Interviewer: How does a nanobody grip a surface where charged side chains, which favor water, sit among prolines and other nonpolar groups? That is the problem at this site on adenylate dimethylallyltransferase.

The target sequence is: MLLHLIYGPTCSGKTDMAIQIAQETGWPVVALDRVQCCPQIATGSGRPLESELQSTRRIYLDSRPLTEGILDAESAHRRLIFEVDWRKSEEGLILEGGSISLLNCMAKSPFWRSGFQWHVKRLRLGDSDAFLTRAKQRVAEMFAIREDRPSLLEELAELWNYPAARPILEDIDGYRCAIRFARKHDLAISQLPNIDAGRHVELIEAIANEYLEHALSQERDFPQWPEDGAGQPVCPVTLTRIR

The starting nanobody is: QVQLQESGGGLVMTGGSLRLSCAVSGRIFSTSPMAWFRQAPGKEREFVSGMDGYDDGLYSADSVKDRFTISRDKTKNTVYLQMNSLKPEDTAVYYCAAGKFFSLGDVRDPEKYNYWGQGTQVTVSS

Folding the sequences together gives this model.
């Protein structure tokens, strides 16, 4: 079985790359993302739109209510192993995401050390100013009022009616920043979807900077696979530990 | 603005079948929960059948399990309730309900639904 691993920071184009490969191969994409397991935050967690999938299949490791909390890394890793193991007779599978903790669980597990051929692509943060330009555009898209999915701010406003969801949202990039913004400006959360253009731009910039902070953490804390890992049978953790 | 319109109710004999339809208009998402509830005279409104939109999960009250089936035609933006083997105790006004975005709770809880139709009468005679 060939595993096509695509990992990198948020706003790096990894999801679009995964979709393109899925179109060419017919293989499904498994999302390596614990936050995307909650459909109620599909927009702010960065799930691709159904129209963007272009008839490709994206598999999430869970479908859970946000009030049950974000799927923990060990549980996500067990579910990932199940998805891969169940498909061992298939030609290939695409693994795409940026969860630091899930990727590090993979790097430590003997499950990945044999029985697979690897093609690995790591996307990089690159220039911080170029990143911020992309991040602002992405946040603006997440704020857009659409007919097919609620905006990030609409998700937040609705979820805020559930007291159990509030502390969870305060720990998720994008939502955390929007909540702090509302407090700073003495706004009710319900008012955020309808704020004036000047405050709208200010919030987009604040979230983009929050995304940069997360991307810097990803660049620092991701495990390392060999970049020429196409067809490679060896787990990167084994290579790292030898040194 | 979201509007729900039920149709397909009427009078039917015990053991018969009916198909209820719910036409949905306005801004409703594929992840929005959809359900049928019913209310007999002098009784509280009760859950009949529903879907949560996450994993195409289907839910039914025990009293209608294996007799009633909810389905959705996304291209027509219509929800159906197929009712088979009807009994006199199924006599009620049937309501279509929809959530605004999603449901973070029990699909059977009427408080989780933001939009309601006017209802359609189903009468099952002996």
């Amino acid at each position: 079985m060939l595993l096509h691993l695509i990992y990198g920071p948020t706003c790096s184009g990894k999801t679009d790359m995964a979709i393109q490969i899925a179109q060419e191969t017919g293989w499904p994409v498994v999302a390596l993302d614990r936050v995307q397991c909650c459909p109620q935050i599909a927009t702010g967690s960065g799930r691709p739109l159904e129209s963007e999938l272009q008839s490709t299949r994206r598999i999430y490791l869970d479908s859970r209510p946000l009030t049950e909390g974000i799927l923990d890394a060990e549980s996500a890793h067990r579910r990932l192993i199940f998805e891969v193991d169940w498909r061992k007779s298939e030609e290939g599978l695409i693994l795409e995401g940026g969860s630091i903790s899930l990727l590090n669980c993979m790097a430590k597990s003997p499950f990945w050390r044999s029985g697979f051929q690897w093609h690995v692509k790591r996307l990089r943060l690159g220039d911080s100013d170029a990143f911020l330009t992309r991040a602002k555009q992405r946040v603006a898209e997440m704020f857009a009022i659409r007919e097919d999915r609620p905006s990030l701010l609409e998700e937040l406003a609705e979820l805020w009616n559930y007291p159990a969801a509030r502390p969870i949202l305060e720990d998720i990039d994008g939502y955390r920043c929007a909540i702090r913004f509302a407090r700073k400006h003495d706004l009710a959360i319900s008012q955020l979807p309808n704020i004036d253009a000047g405050r709208h731009v200010e919030l987009i910039e604040a979230i983009a900077n929050e995304y940069l902070e997360h991307a810097l953490s990803q660049e620092r804390d991701f495990p390392q696979w060999p970049e020429d890992g196409a067809g490679q049978p060896v787990c990167p953790v084994t290579l790292t530990r030898i040194r | 603005q979201v509007q729900l319109q039920e149709s397909g109710g009427g009078l039917v004999m015990t053991g018969g079948s009916l198909r209820l339809s719910c036409a949905v208009s306005g801004r409703i998402f594929s992840t929005s929960p959809m359900a049928w509830f019913r209310q007999a005279p002098g009784k509280e409104r009760e859950f009949v059948s529903g879907m949560d939109g996450y994993d195409d999960g289907l839910y039914s009250a025990d009293s209608v399990k294996d007799r009633f089936t909810i389905s959705r035609d996304k291209t027509k933006n219509t929800v159906y309730l197929q009712m088979n083997s009807l009994k006199p105790e199924d006599t009620a006004v049937y309501y279509c309900a929809a959530g605004k975005f999603f449901s973070l709770g029990d699909v059977r809880d009427p408080e989780k639904y933001n939009y309601w139709g006017q209802g359609t009468q189903v009468t099952v005679s002996s």

Designer: It needs to cover the nonpolar parts while leaving polar groups with partners or access to water. Everything said here about binding comes from computed structures, with nothing measured. Numbering runs sequentially along each chain, without an antibody scheme.

At the start, the binder's CDR1 places R27 and F29 against the target loop from R146 to P150. In CDR2, Y54 rests on target P39. CDR3 residues F101, F102 and L104 spread over a patch including target Q40, E158, L159 and Y162. Each variant is compared with the parent, the best design so far.

Interviewer: What does the binder mutation K112E do?

Designer: It is predicted to improve binding. In CDR3, K112 only grazes target Y162, whereas E112 hydrogen bonds to it, and the binder's L104 backbone gains a hydrogen bond to the same tyrosine. A carboxylate is a good acceptor for a tyrosine hydroxyl, which may explain the gain. This variant becomes the parent.

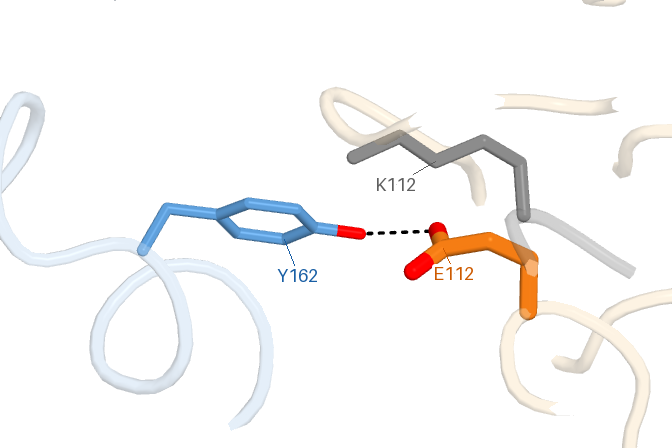
K112E beside target Y162, with the old side chain gray, the new one orange and target residues blue. Dashes in these pictures mark polar contacts in a single prediction; the text counts only contacts that most of the models share.

Interviewer: What about R27H with E112M?

Designer: Predicted affinity is far lower, and no reliable pose emerges. In the parent, R27 hydrogen bonds to the target's R146 backbone, lies against E147 and forms a salt bridge with E154. Histidine is shorter and mostly neutral, while methionine cannot replace the hydrogen bond from E112 to target Y162. Either change could be responsible.

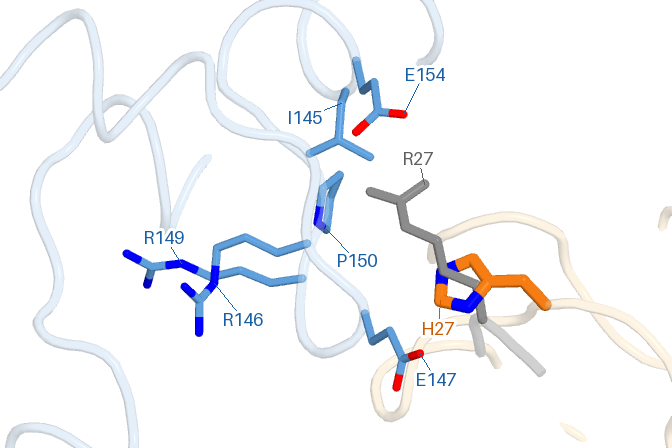
R27H near target R146, E147 and E154.

Interviewer: And G105N together with E112K?

Designer: This variant is predicted to bind far worse, with its placement uncertain. Restoring lysine removes the carboxylate that pairs with target Y162. G105 makes only glancing contact with that tyrosine, but glycine may permit a CDR3 shape or close approach that asparagine cannot. The starting design holds a pose with K112, which casts suspicion on G105N, though it is not tested alone.

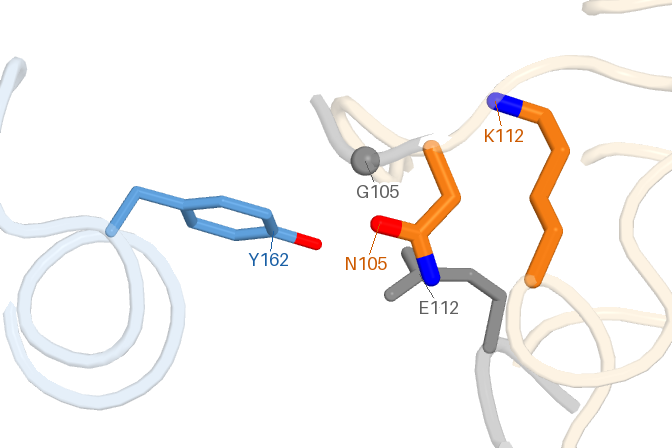
E112K and G105N beside target Y162.

Interviewer: How does CDR3 respond to F102N and L104A?

Designer: The pair is predicted to impair binding severely, leaving no dependable pose. The parent's F102 lies against target Q40, E158 and L159, and its L104 against Q40, P65, L159 and Y162. A small amide and a methyl group probably leave much of that patch uncovered, but their effects cannot be separated.

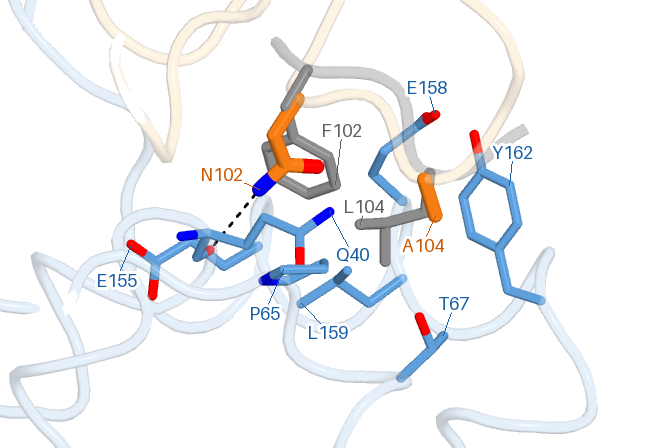
L104A and F102N near target Q40, P65, E158, L159 and Y162.

Interviewer: Suppose L104A comes with F29H instead?

Designer: Predicted affinity again falls far below the parent's, and the binder cannot be placed with confidence. F29 normally lies along target E147, D148, R149 and P150. Histidine keeps a flat ring but is smaller and more polar, so it may cover this loop less well. Since alanine also trims the leucine's contact surface, F29H cannot be judged separately.

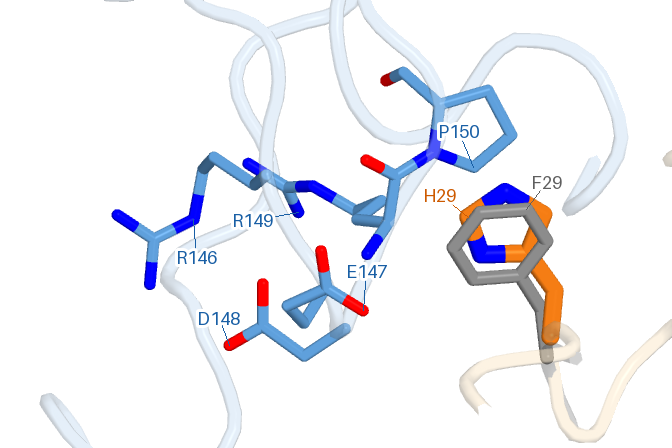
F29H, with the variant laid onto the parent's pose, beside the target loop from R146 to P150.

Interviewer: What happens with F101L alone?

Designer: It is predicted to bind worse. Leucine meets the same target residues as phenylalanine: P150, E154 and E158. Elsewhere, the binder's Y54 gains a hydrogen bond to target Q40, while the L104 backbone loses its bond to Y162. The shorter, branched side chain may fit differently and shift CDR3. The parent keeps F101.

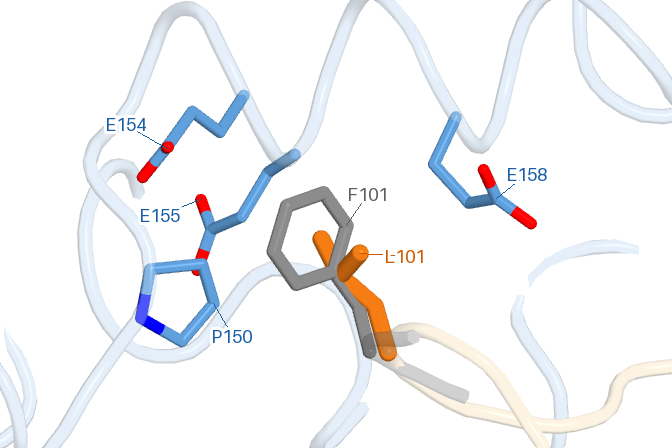
F101L among target P150, E154, E155 and E158.

Interviewer: How about Y54W with F101M?

Designer: Together they are predicted to bind better. Y54 contacts target P39 and P65; W54 adds R64, and its backbone hydrogen bonds to S63. M101 keeps the contacts with target P150, E154 and E158. The broader indole may cover more of its site, and flexible methionine may adapt where leucine cannot, but neither earns the credit alone.

The gain comes despite lost contacts from binder F29 to target E147 and from L104 to L159, and the loss of the E112 hydrogen bond to Y162. Both mutations pass into the new parent.

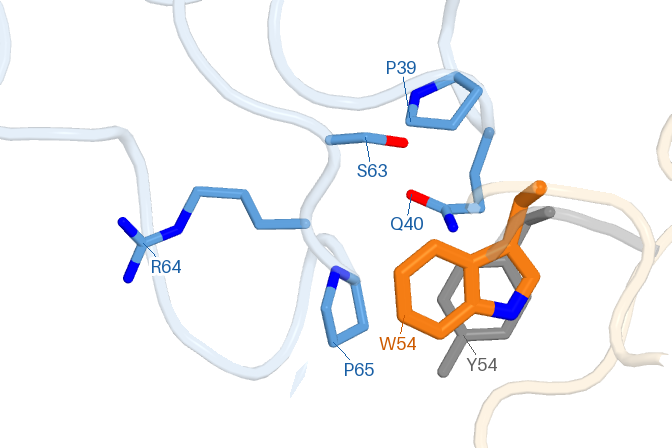
Y54W beside target P39, S63, R64 and P65.

Interviewer: What does L104Y do to that parent?

Designer: Predicted affinity is much lower. L104 contacts target Q40, P65, T67 and Y162, while tyrosine retains only Q40 and Y162. The binder's F29 also loses contact with target D148. A long, rigid ring seems unable to settle where the branched leucine fits, so this larger side chain ends up touching less of the site.

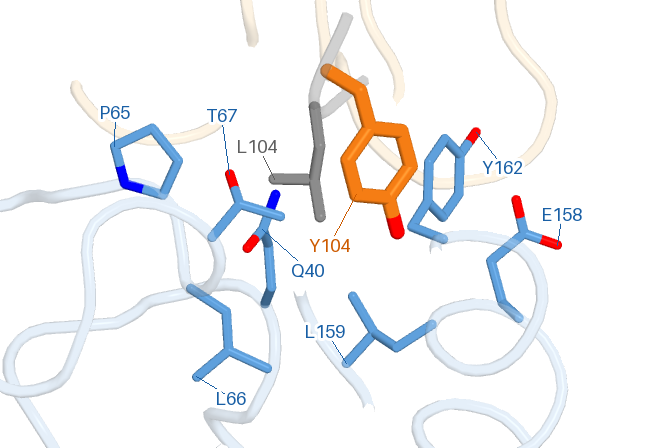
L104Y among target Q40, P65, T67 and Y162.

Interviewer: And D52N plus D55N, in CDR2?

Designer: That combination is predicted to improve binding, and it becomes the parent. The contacts don't explain why: position 52 has no consistent target partner before or after, and position 55 just brushes target S63 in both. Removing negative charge may reduce repulsion from an acid-rich site, or help CDR2 hold its shape.

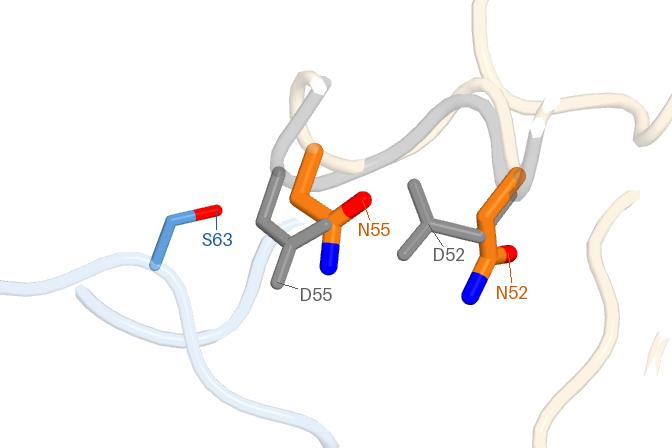
D55N and D52N near target S63.

Interviewer: What comes of W54F and M101F?

Designer: The variant is predicted to bind worse. F54 keeps the contacts with target P39, R64 and P65 and the backbone bond to S63. F101 has the same partners as methionine, and binder F29 even regains target E147. Nothing in those contacts accounts for the decline, although a smaller ring at 54 or a stiffer side chain at 101 might fit less closely.

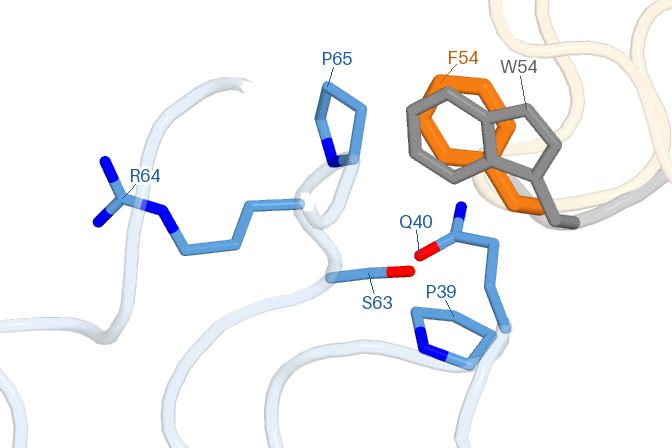
W54F beside target P39, S63, R64 and P65.

Interviewer: Back in CDR1, what about I28N with F29Q?

Designer: They are predicted to impair binding greatly, and no trustworthy pose results. The parent's I28 only skims target E147, while F29 covers D148, R149 and P150. Losing that aromatic face is a plausible cause, though replacing isoleucine could also disturb CDR1.

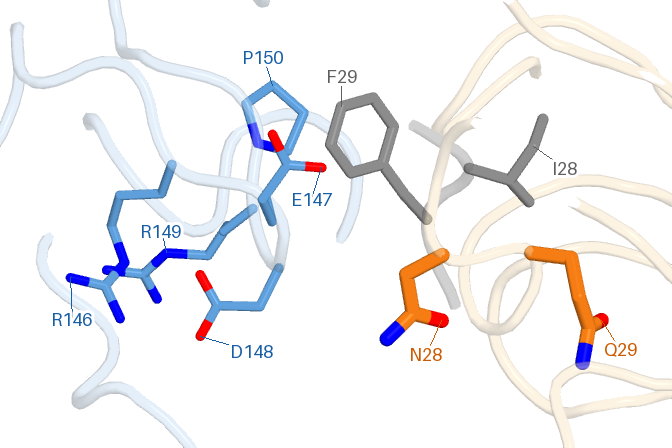
F29Q and I28N, with the variant laid onto the parent's pose, beside the target loop from R146 to P150.

Interviewer: How do T31S and W54Y fare?

Designer: Predicted affinity is lower. In CDR1, serine gives up the faint contact that T31 makes with target P39. Y54 keeps tryptophan's partners, including the backbone bond to target S63, and the binder's E112 regains its hydrogen bond to Y162. That bond is not enough here, perhaps because both new side chains offer less nonpolar surface.

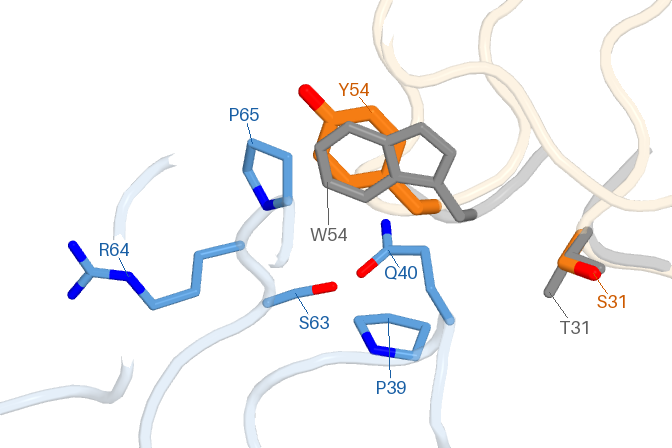
W54Y and T31S near target P39, S63, R64 and P65.

Interviewer: What is the effect of S103P?

Designer: It is predicted to bind much worse. The light contact at position 103 moves from target Y162 to Q40, and the neighboring L104 loses both Q40 and P65. Proline restricts the backbone and removes its amide hydrogen, so it probably reshapes CDR3 and displaces the leucine. A new salt bridge from binder K100 to target E158 does not compensate.

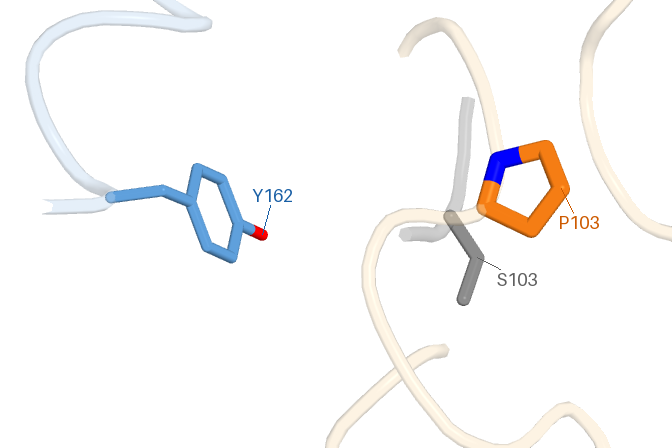
S103P beside target Y162.

Interviewer: And W54Y paired with T31I?

Designer: This pairing is predicted to impair binding. I31 sits more firmly against target P39 than threonine does, but Y54 loses R64 while keeping P39, P65 and the backbone bond to S63. Every variant that replaces W54 has lower predicted affinity, which suggests that the indole matters, though each also carries another mutation.

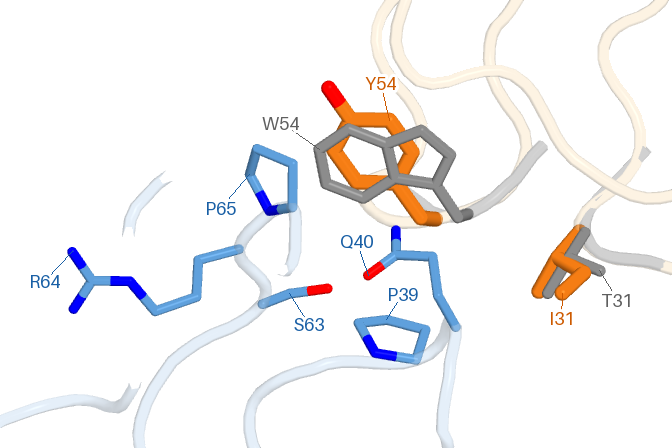
W54Y and T31I near target P39, S63, R64 and P65.

Interviewer: Which design comes out best overall?

Designer: The one carrying D52N, Y54W, D55N, F101M and K112E. It is predicted to bind far better than the start, and its modelled interface is confident.

Its sequence is: QVQLQESGGGLVMTGGSLRLSCAVSGRIFSTSPMAWFRQAPGKEREFVSGMNGWNDGLYSADSVKDRFTISRDKTKNTVYLQMNSLKPEDTAVYYCAAGKMFSLGDVRDPEEYNYWGQGTQVTVSS

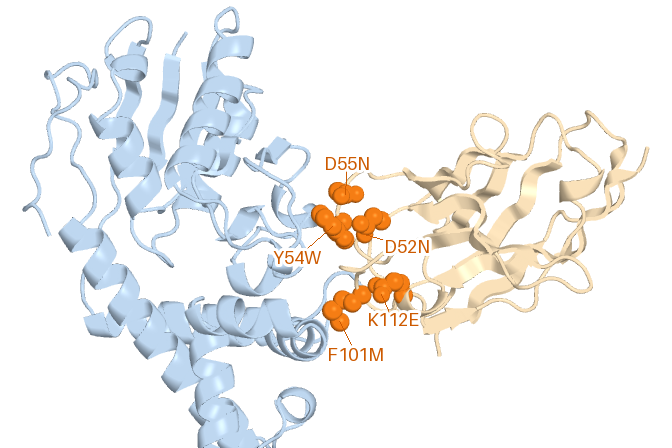
The final complex, with the target pale blue, the binder pale orange and side chains that differ from the start as orange spheres.

Interviewer: So what does this target want from a binder?

Designer: The predictions favor nonpolar coverage supported by well-placed polar bonds. In CDR1, that means a long, positive R27 reaching target E154 and the R146 backbone, with aromatic F29 along D148 to P150. In CDR2, they favor a broad W54 over target P39, R64 and P65, with neutral amides at 52 and 55. In CDR3, they favor flexible M101 against target P150, E154 and E158, aromatic F102 against Q40, E158 and L159, and branched L104 against Q40, P65 and Y162. Glutamate is preferred to lysine at binder position 112, although its hydrogen bond does not persist.

The clearest things to avoid are proline at 103, tyrosine at 104 and leucine at 101. With less certainty, since these mutations come in pairs, the predictions also argue against replacing R27 or G105, putting polar residues at 29 or 102, and shrinking W54 or L104.